Interviewer: The target is a LexA repressor DNA-binding domain-containing protein from Bacillales: MLTRRQREVLDAIITFTQENNYPPTVREIGSMIGSKSPSTVQDLLKKLKRKGFVTWEPKIPRTIRIIKRIERRVKHGTRGKEPDYRVC

The starting nanobody, numbered sequentially, is: EVQLVESGGGLVQAGGSLGLSCSASGLTIGIFYMGWYRQAPGKQREFVARISPLGKTNYADTVKGRFTISRDNAKNTVYLQMNSLKPEDTAVYYCSSRSYLLPDYWGQGTLVTVSS

This is the structural model for those sequences.
Amino acid sequence: MLTRRQREVLDAIITFTQENNYPPTVREIGSMIGSKSPSTVQDLLKKLKRKGFVTWEPKIPRTIRIIKRIERRVKHGTRGKEPDYRVC
Amino acid sequence: EVQLVESGGGLVQAGGSLGLSCSASGLTIGIFYMGWYRQAPGKQREFVARISPLGKTNYADTVKGRFTISRDNAKNTVYLQMNSLKPEDTAVYYCSSRSYLLPDYWGQGTLVTVSS
């Protein structure tokens, strides 16, 4: 079971990678989740790695990758027409 | 605990301008696609504008060139600047938040009435 903060980090990695086609740094994740502390983000990443969701190359930036299939949220149809960015 | 609160709605003459705000509490908007939708009486809710976590914007064709969405993550707030307003822009405007892994959230809406 992932905590809310762990899900936020994972969401940030997915979002950044989808928009840029490369993974975020620790500082970029922090900016997205509203954390000013790189150590807080690193602790969340270590927990995600221990749980098998992510991995990275130590000391090499932009190497975070998601290694566990993630059930994406299904958007319920209460909105009008929009570009498809929905997570299935 | 999570609230999106719209403000800035009101009555305005055709051709006028109006700025809407959406203040978030109980969540940090930085990972969210923030959007504006509107619903006119008797119609389905329709997409107006969206801004990605990294600042990429998208607009419905009916508002392109007239409306501008922006975000201020430090203030946890999203804006919709509406210019060259038309009577067909009359609707309740809703703020939304959307992400890949977290729930979607909606505001209660703010009424915009454009008179001719």

Every structure and outcome here is a computed prediction, and none comes from an experiment.

What does L102I do in CDR3?

Designer: It is predicted to be deleterious. Leucine rests against target R7, whereas isoleucine only grazes E8 and D11. Branching nearer the backbone may keep it from reaching the arginine's hydrocarbon stem.

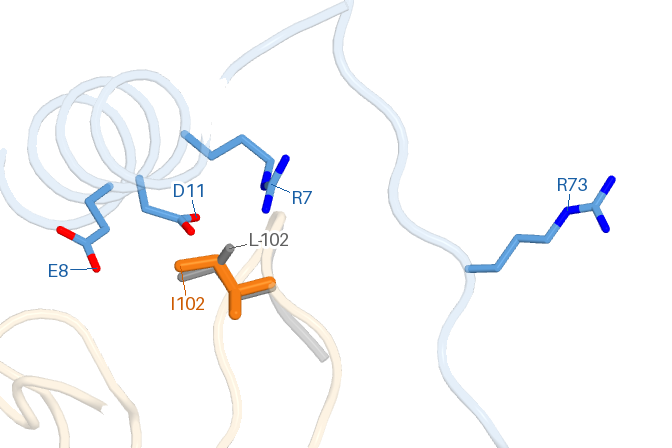
L102I beside target R7, E8, D11 and R73, with the old side chain gray, the new one orange and target residues blue. Only one of the repeated predictions is pictured each time, with dashes for its possible hydrogen bonds; a bond that most other predictions lack is treated as absent in the text.

Interviewer: How about G26H+R50L, in CDR1 and CDR2?

Designer: Predicted binding is essentially unchanged. Position 26 loses its backbone hydrogen bond to target R4, while L50 meets target P83, where the arginine had no lasting partner. Loss and gain may cancel, or both may be unimportant. The parent stays.

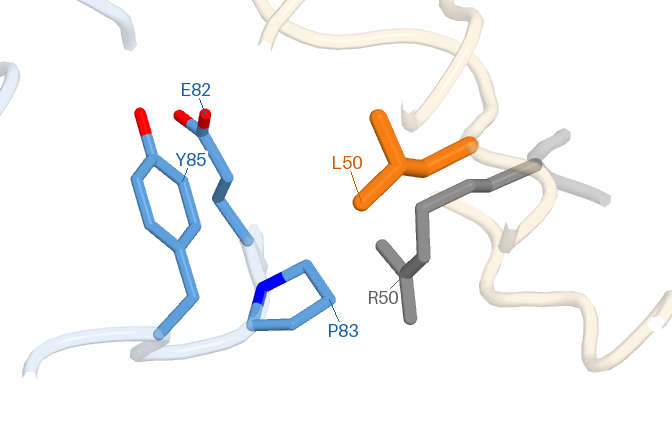
R50L with target E82, P83 and Y85.

Interviewer: And G26F+L101E?

Designer: This mutant is predicted to destabilize the complex. F26 also gives up the bond to target R4. In CDR3, E101 keeps leucine's contacts with target L10, D11 and I14, adding a salt bridge to R69 and a hydrogen bond to the I70 backbone. A carboxylate beside acidic D11 could cost more than those additions repay, though F26 may share the blame.

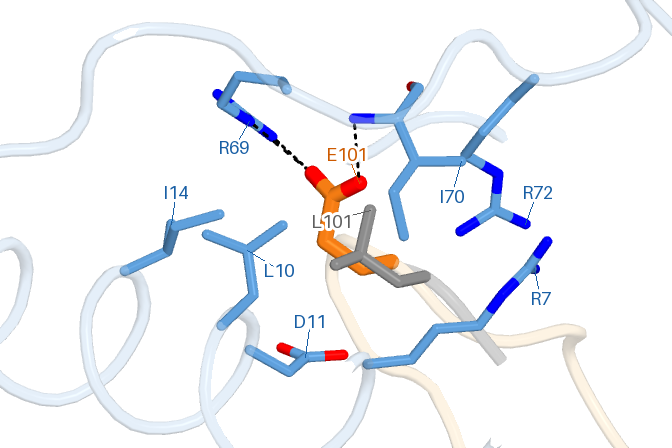
L101E among target R7, L10, D11, I14, R69, I70 and R72.

Interviewer: What happens with I31Y+L101N?

Designer: Predicted binding is sharply reduced, and no reliable pose emerges. In the parent, I31 of CDR1 nestles among target E8, D11, A12, M32 and I33. Tyrosine may be too bulky there, but without a trustworthy structure its effect cannot be separated from that of N101.

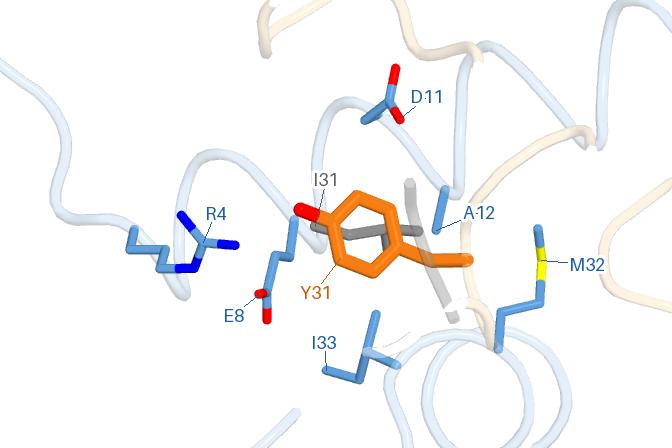
I31Y with target R4, E8, D11, A12, M32 and I33.

Interviewer: What about T28S in CDR1?

Designer: It is predicted to be neutral, so the parent stands. Threonine leans on target I33, and serine, one methyl smaller, merely brushes M32, I33 and G34. That packing apparently contributes little.

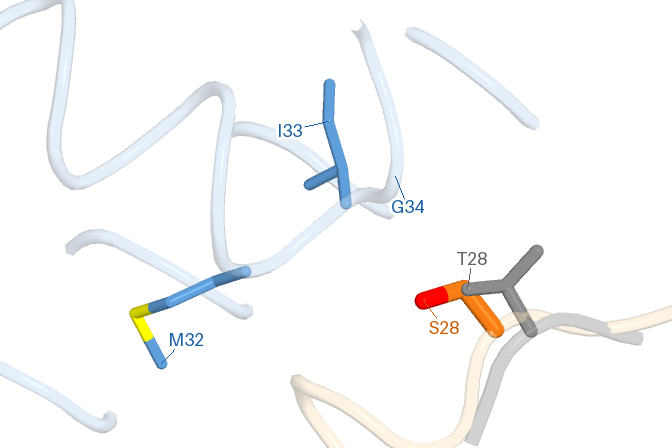
T28S near target M32, I33 and G34.

Interviewer: How does L102F fare?

Designer: It is predicted to stabilize the complex greatly, and this mutant becomes the parent. Leucine packed only on target R7, but phenylalanine spans R4, R7 and E8, and its backbone hydrogen-bonds to R72. The pose shifts, bringing binder L101 against R7 too. A flat ring probably suits the long stems of these charged helix residues, and may attract the arginines' positive ends.

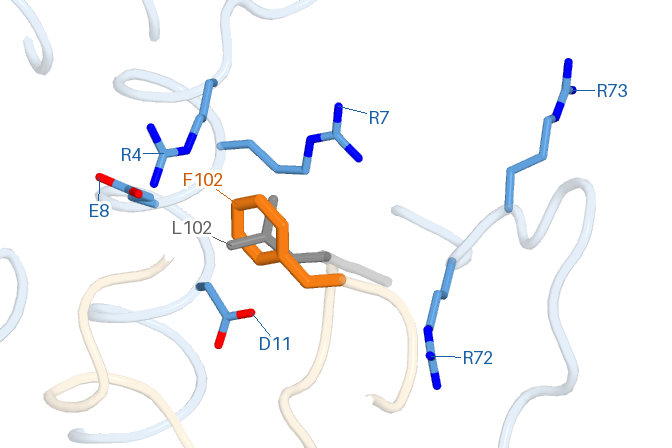
L102F with target R4, R7, E8, D11, R72 and R73.

Interviewer: What does L54I+F102M do?

Designer: Predicted binding is greatly reduced. Flexible methionine only skims target R4, R7 and D11, and the R72 bond disappears. In CDR2, I54 keeps target E19 but loses F16. As the pose moves, binder S52 loses its hydrogen bond to E19, although binder K56 gains a salt bridge there. Losing the ring is a likely cause, with I54 possibly contributing.

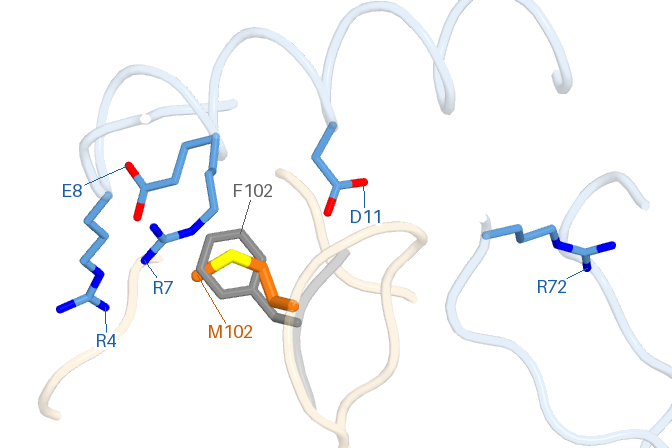
F102M beside target R4, R7, E8, D11 and R72.

Interviewer: And G26D+F102L?

Designer: The pair is predicted to be deleterious. D26 forms a salt bridge and a backbone hydrogen bond with target R4, which glycine hardly reaches in this parent. But L102 makes only glancing contacts and lacks the R72 bond. The new charge pair seems unable to replace the ring.

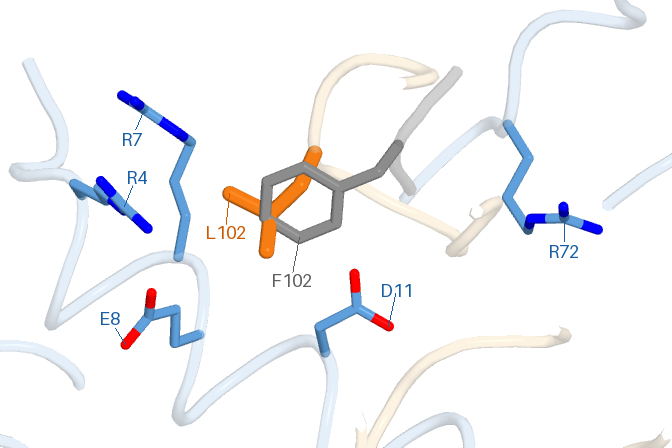
F102L with target R4, R7, E8, D11 and R72.

Interviewer: What about S99T+F102L?

Designer: This mutant is predicted to destabilize the complex severely. In CDR3, T99 preserves serine's hydrogen bond to target D11 and adds packing there, while L102 retreats to target R7 alone. Undoing the earlier large gain at 102 could explain the result, so it says little about threonine.

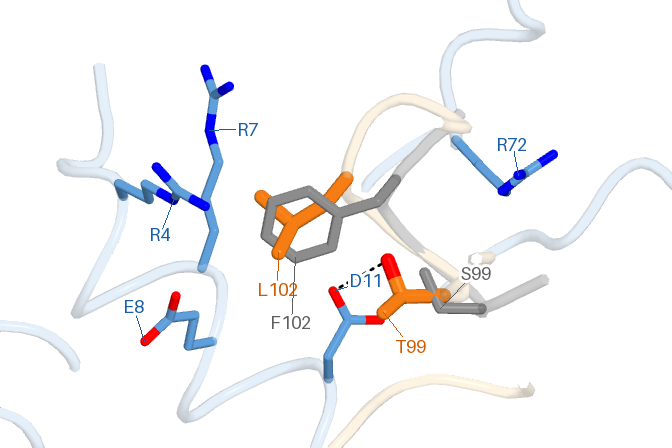
F102L and S99T with target R4, R7, E8, D11 and R72.

Interviewer: How does P53R+P103Y turn out?

Designer: It is predicted to be strongly deleterious, with no dependable pose. In the parent, P53 of CDR2 sits against target T15, and P103 of CDR3 lightly touches target R72. Replacing the prolines may loosen the loops or crowd the interface, but which edit matters is unclear.

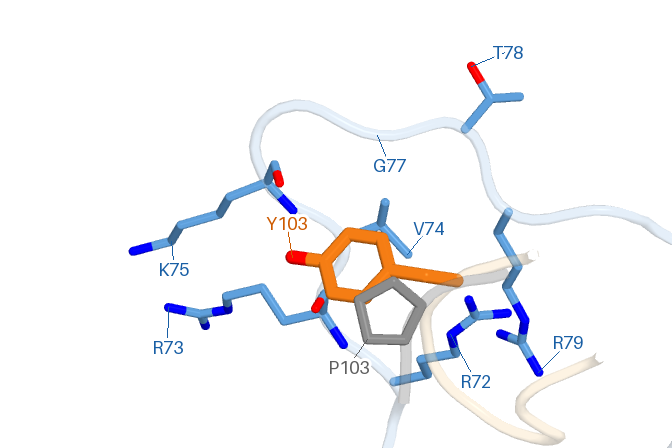
P103Y laid onto the parent's pose, near target R72, R73, V74, K75, G77, T78 and R79.

Interviewer: And P53N+R98I?

Designer: Predicted binding is much reduced. N53 trades packing on target T15 for a hydrogen bond. In CDR3, I98 grazes target E82 and Y85, where this parent's arginine has no stable contact. The pose shifts, and binder I31 loses target A12 while F102 loses R4. Either edit might disturb loop shape, and with it contacts some distance away.

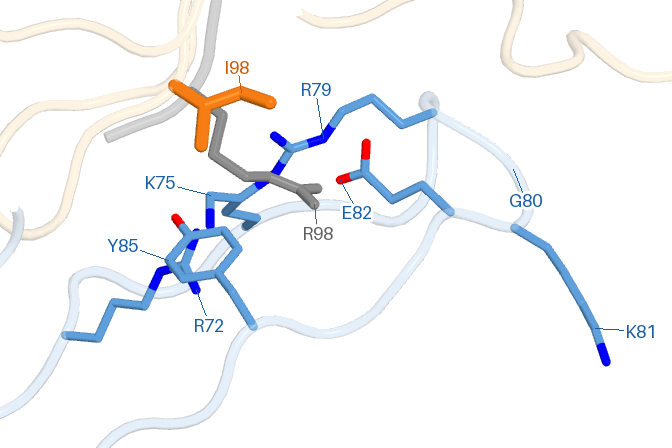
R98I with target R72, K75, R79, G80, K81, E82 and Y85.

Interviewer: What comes of I31R+S52N?

Designer: The edits are predicted to destabilize the complex. N52 keeps serine's hydrogen bond to target E19. R31, however, abandons isoleucine's packing on target E8, D11, A12 and M32 and lies near the like-charged R5. In the shifted pose, binder P53 and L54 also lose contacts. Lost packing and repulsion at 31 are plausible causes, though that edit is not isolated.

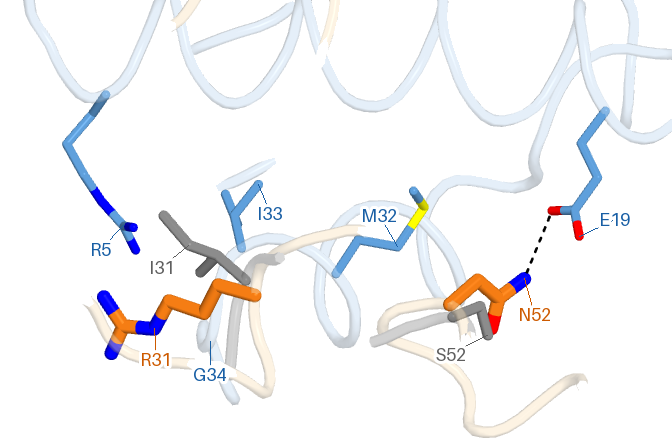
I31R and S52N, with the old binder laid onto the new pose, near target R5, E19, M32, I33 and G34.

Interviewer: What about G30N+L101S?

Designer: Predicted binding is improved, and both edits pass into the parent. N30 in CDR1 only brushes target M32, I33 and G34. S101 sheds leucine's packing, but keeps the backbone bonds to target R7 and D11, adds a side-chain hydrogen bond to D11 and contacts I70. A small hydroxyl may suit that aspartate, although the pose shifts and neither edit can claim the gain alone.

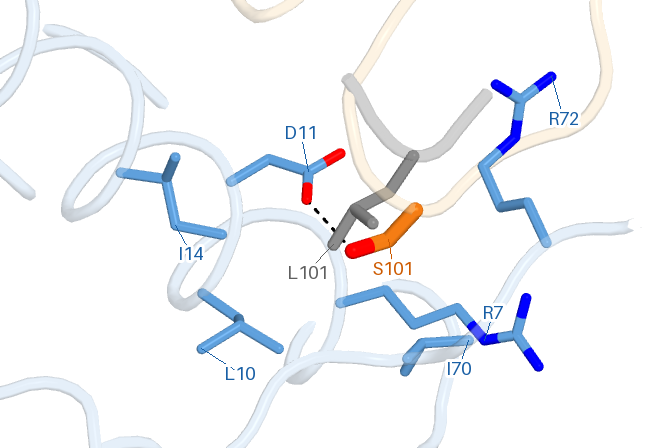
L101S among target R7, L10, D11, I14, I70 and R72.

Interviewer: And Y100F in CDR3?

Designer: The edit is predicted to be neutral and is not kept. Phenylalanine retains the backbone bond to target D11 and the packing on I14 and T15, exchanging contacts with Y85 and R86 for Q18. The hydroxyl appears dispensable.

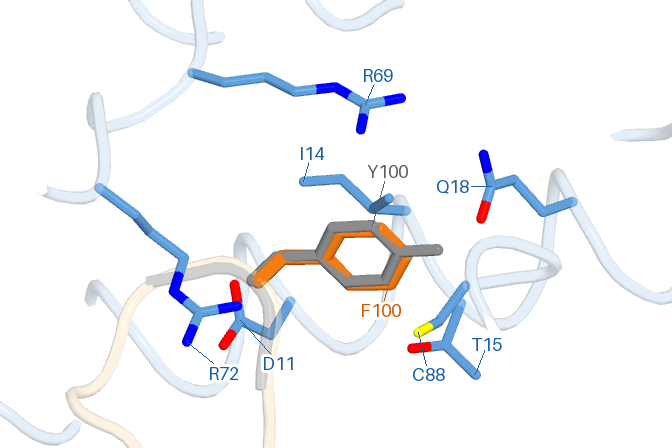
Y100F with target D11, I14, T15, Q18, R69, R72 and C88.

Interviewer: What does L27F+I31V do to CDR1?

Designer: It is predicted to be beneficial, making this mutant the parent. F27 just reaches target R4, where leucine had no regular contact. V31 keeps target E8, D11 and A12 but releases I33. Binder N30 now hydrogen-bonds to the target's M32 backbone, and L54 gains T15. The smaller valine may let the loops settle better, or F27 may reshape CDR1.

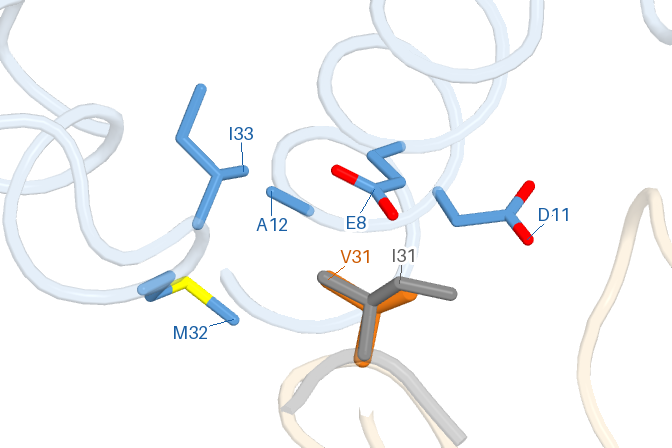
I31V with target E8, D11, A12, M32 and I33.

Interviewer: How about F27P+L54Y?

Designer: Predicted binding is reduced. P27 packs on target R4, and Y54 touches the same target residues as leucine: T15, F16, E19 and M32. The edited residues' own contacts do not explain the decline, but the pose moves, separating binder V31 from target E8 and breaking the bond from binder S52 to E19.

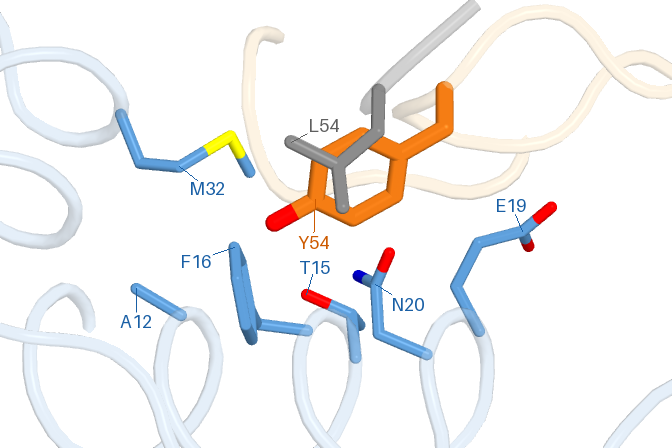
L54Y among target A12, T15, F16, E19, N20 and M32.

Interviewer: Which design comes out best overall?

Designer: The one carrying L27F+G30N+I31V+L101S+L102F. Its predicted binding is greatly improved over the start, and its interface is modelled with confidence. Its sequence is: EVQLVESGGGLVQAGGSLGLSCSASGFTINVFYMGWYRQAPGKQREFVARISPLGKTNYADTVKGRFTISRDNAKNTVYLQMNSLKPEDTAVYYCSSRSYSFPDYWGQGTLVTVSS

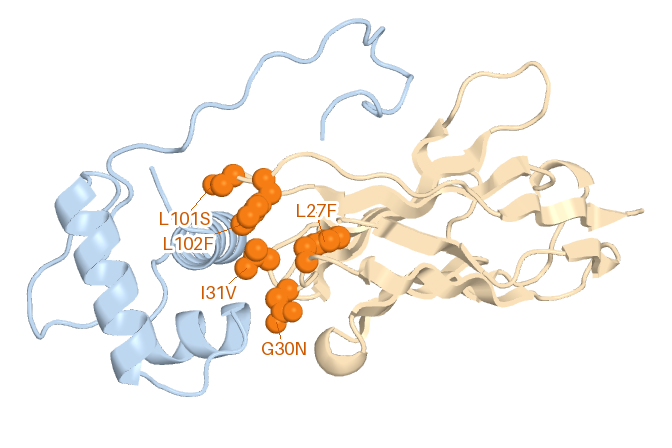
The final complex, with the target pale blue, the binder pale orange and side chains that differ from the start as orange spheres.

Interviewer: What does this target want from a binder?

Designer: The predictions favor covering the helix that runs from target R4 to E19. The clearest preference is phenylalanine at binder position 102, lying across target R4, R7 and E8. Target D11 takes hydrogen bonds from small hydroxyl residues at binder 99 and 101, while a ring at 100, tyrosine or phenylalanine, covers target I14 and T15.

A compact hydrophobic residue at binder 31 fits against target E8, D11 and A12. Binder P53 and L54 cover the patch around target T15 and F16, and binder Y33 and S52 hydrogen-bond to target E19. At the edges, binder N30 bonds to the backbone of target M32, and binder D104 pairs with target R72.

The predictions argue against aliphatic replacements for F102. More tentatively, since those edits came in pairs, they disfavor bulk or positive charge at binder 31, an acid at 101, and replacing P53 or L54. An added salt bridge is no guarantee of better predicted binding, especially when packing on the helix is lost.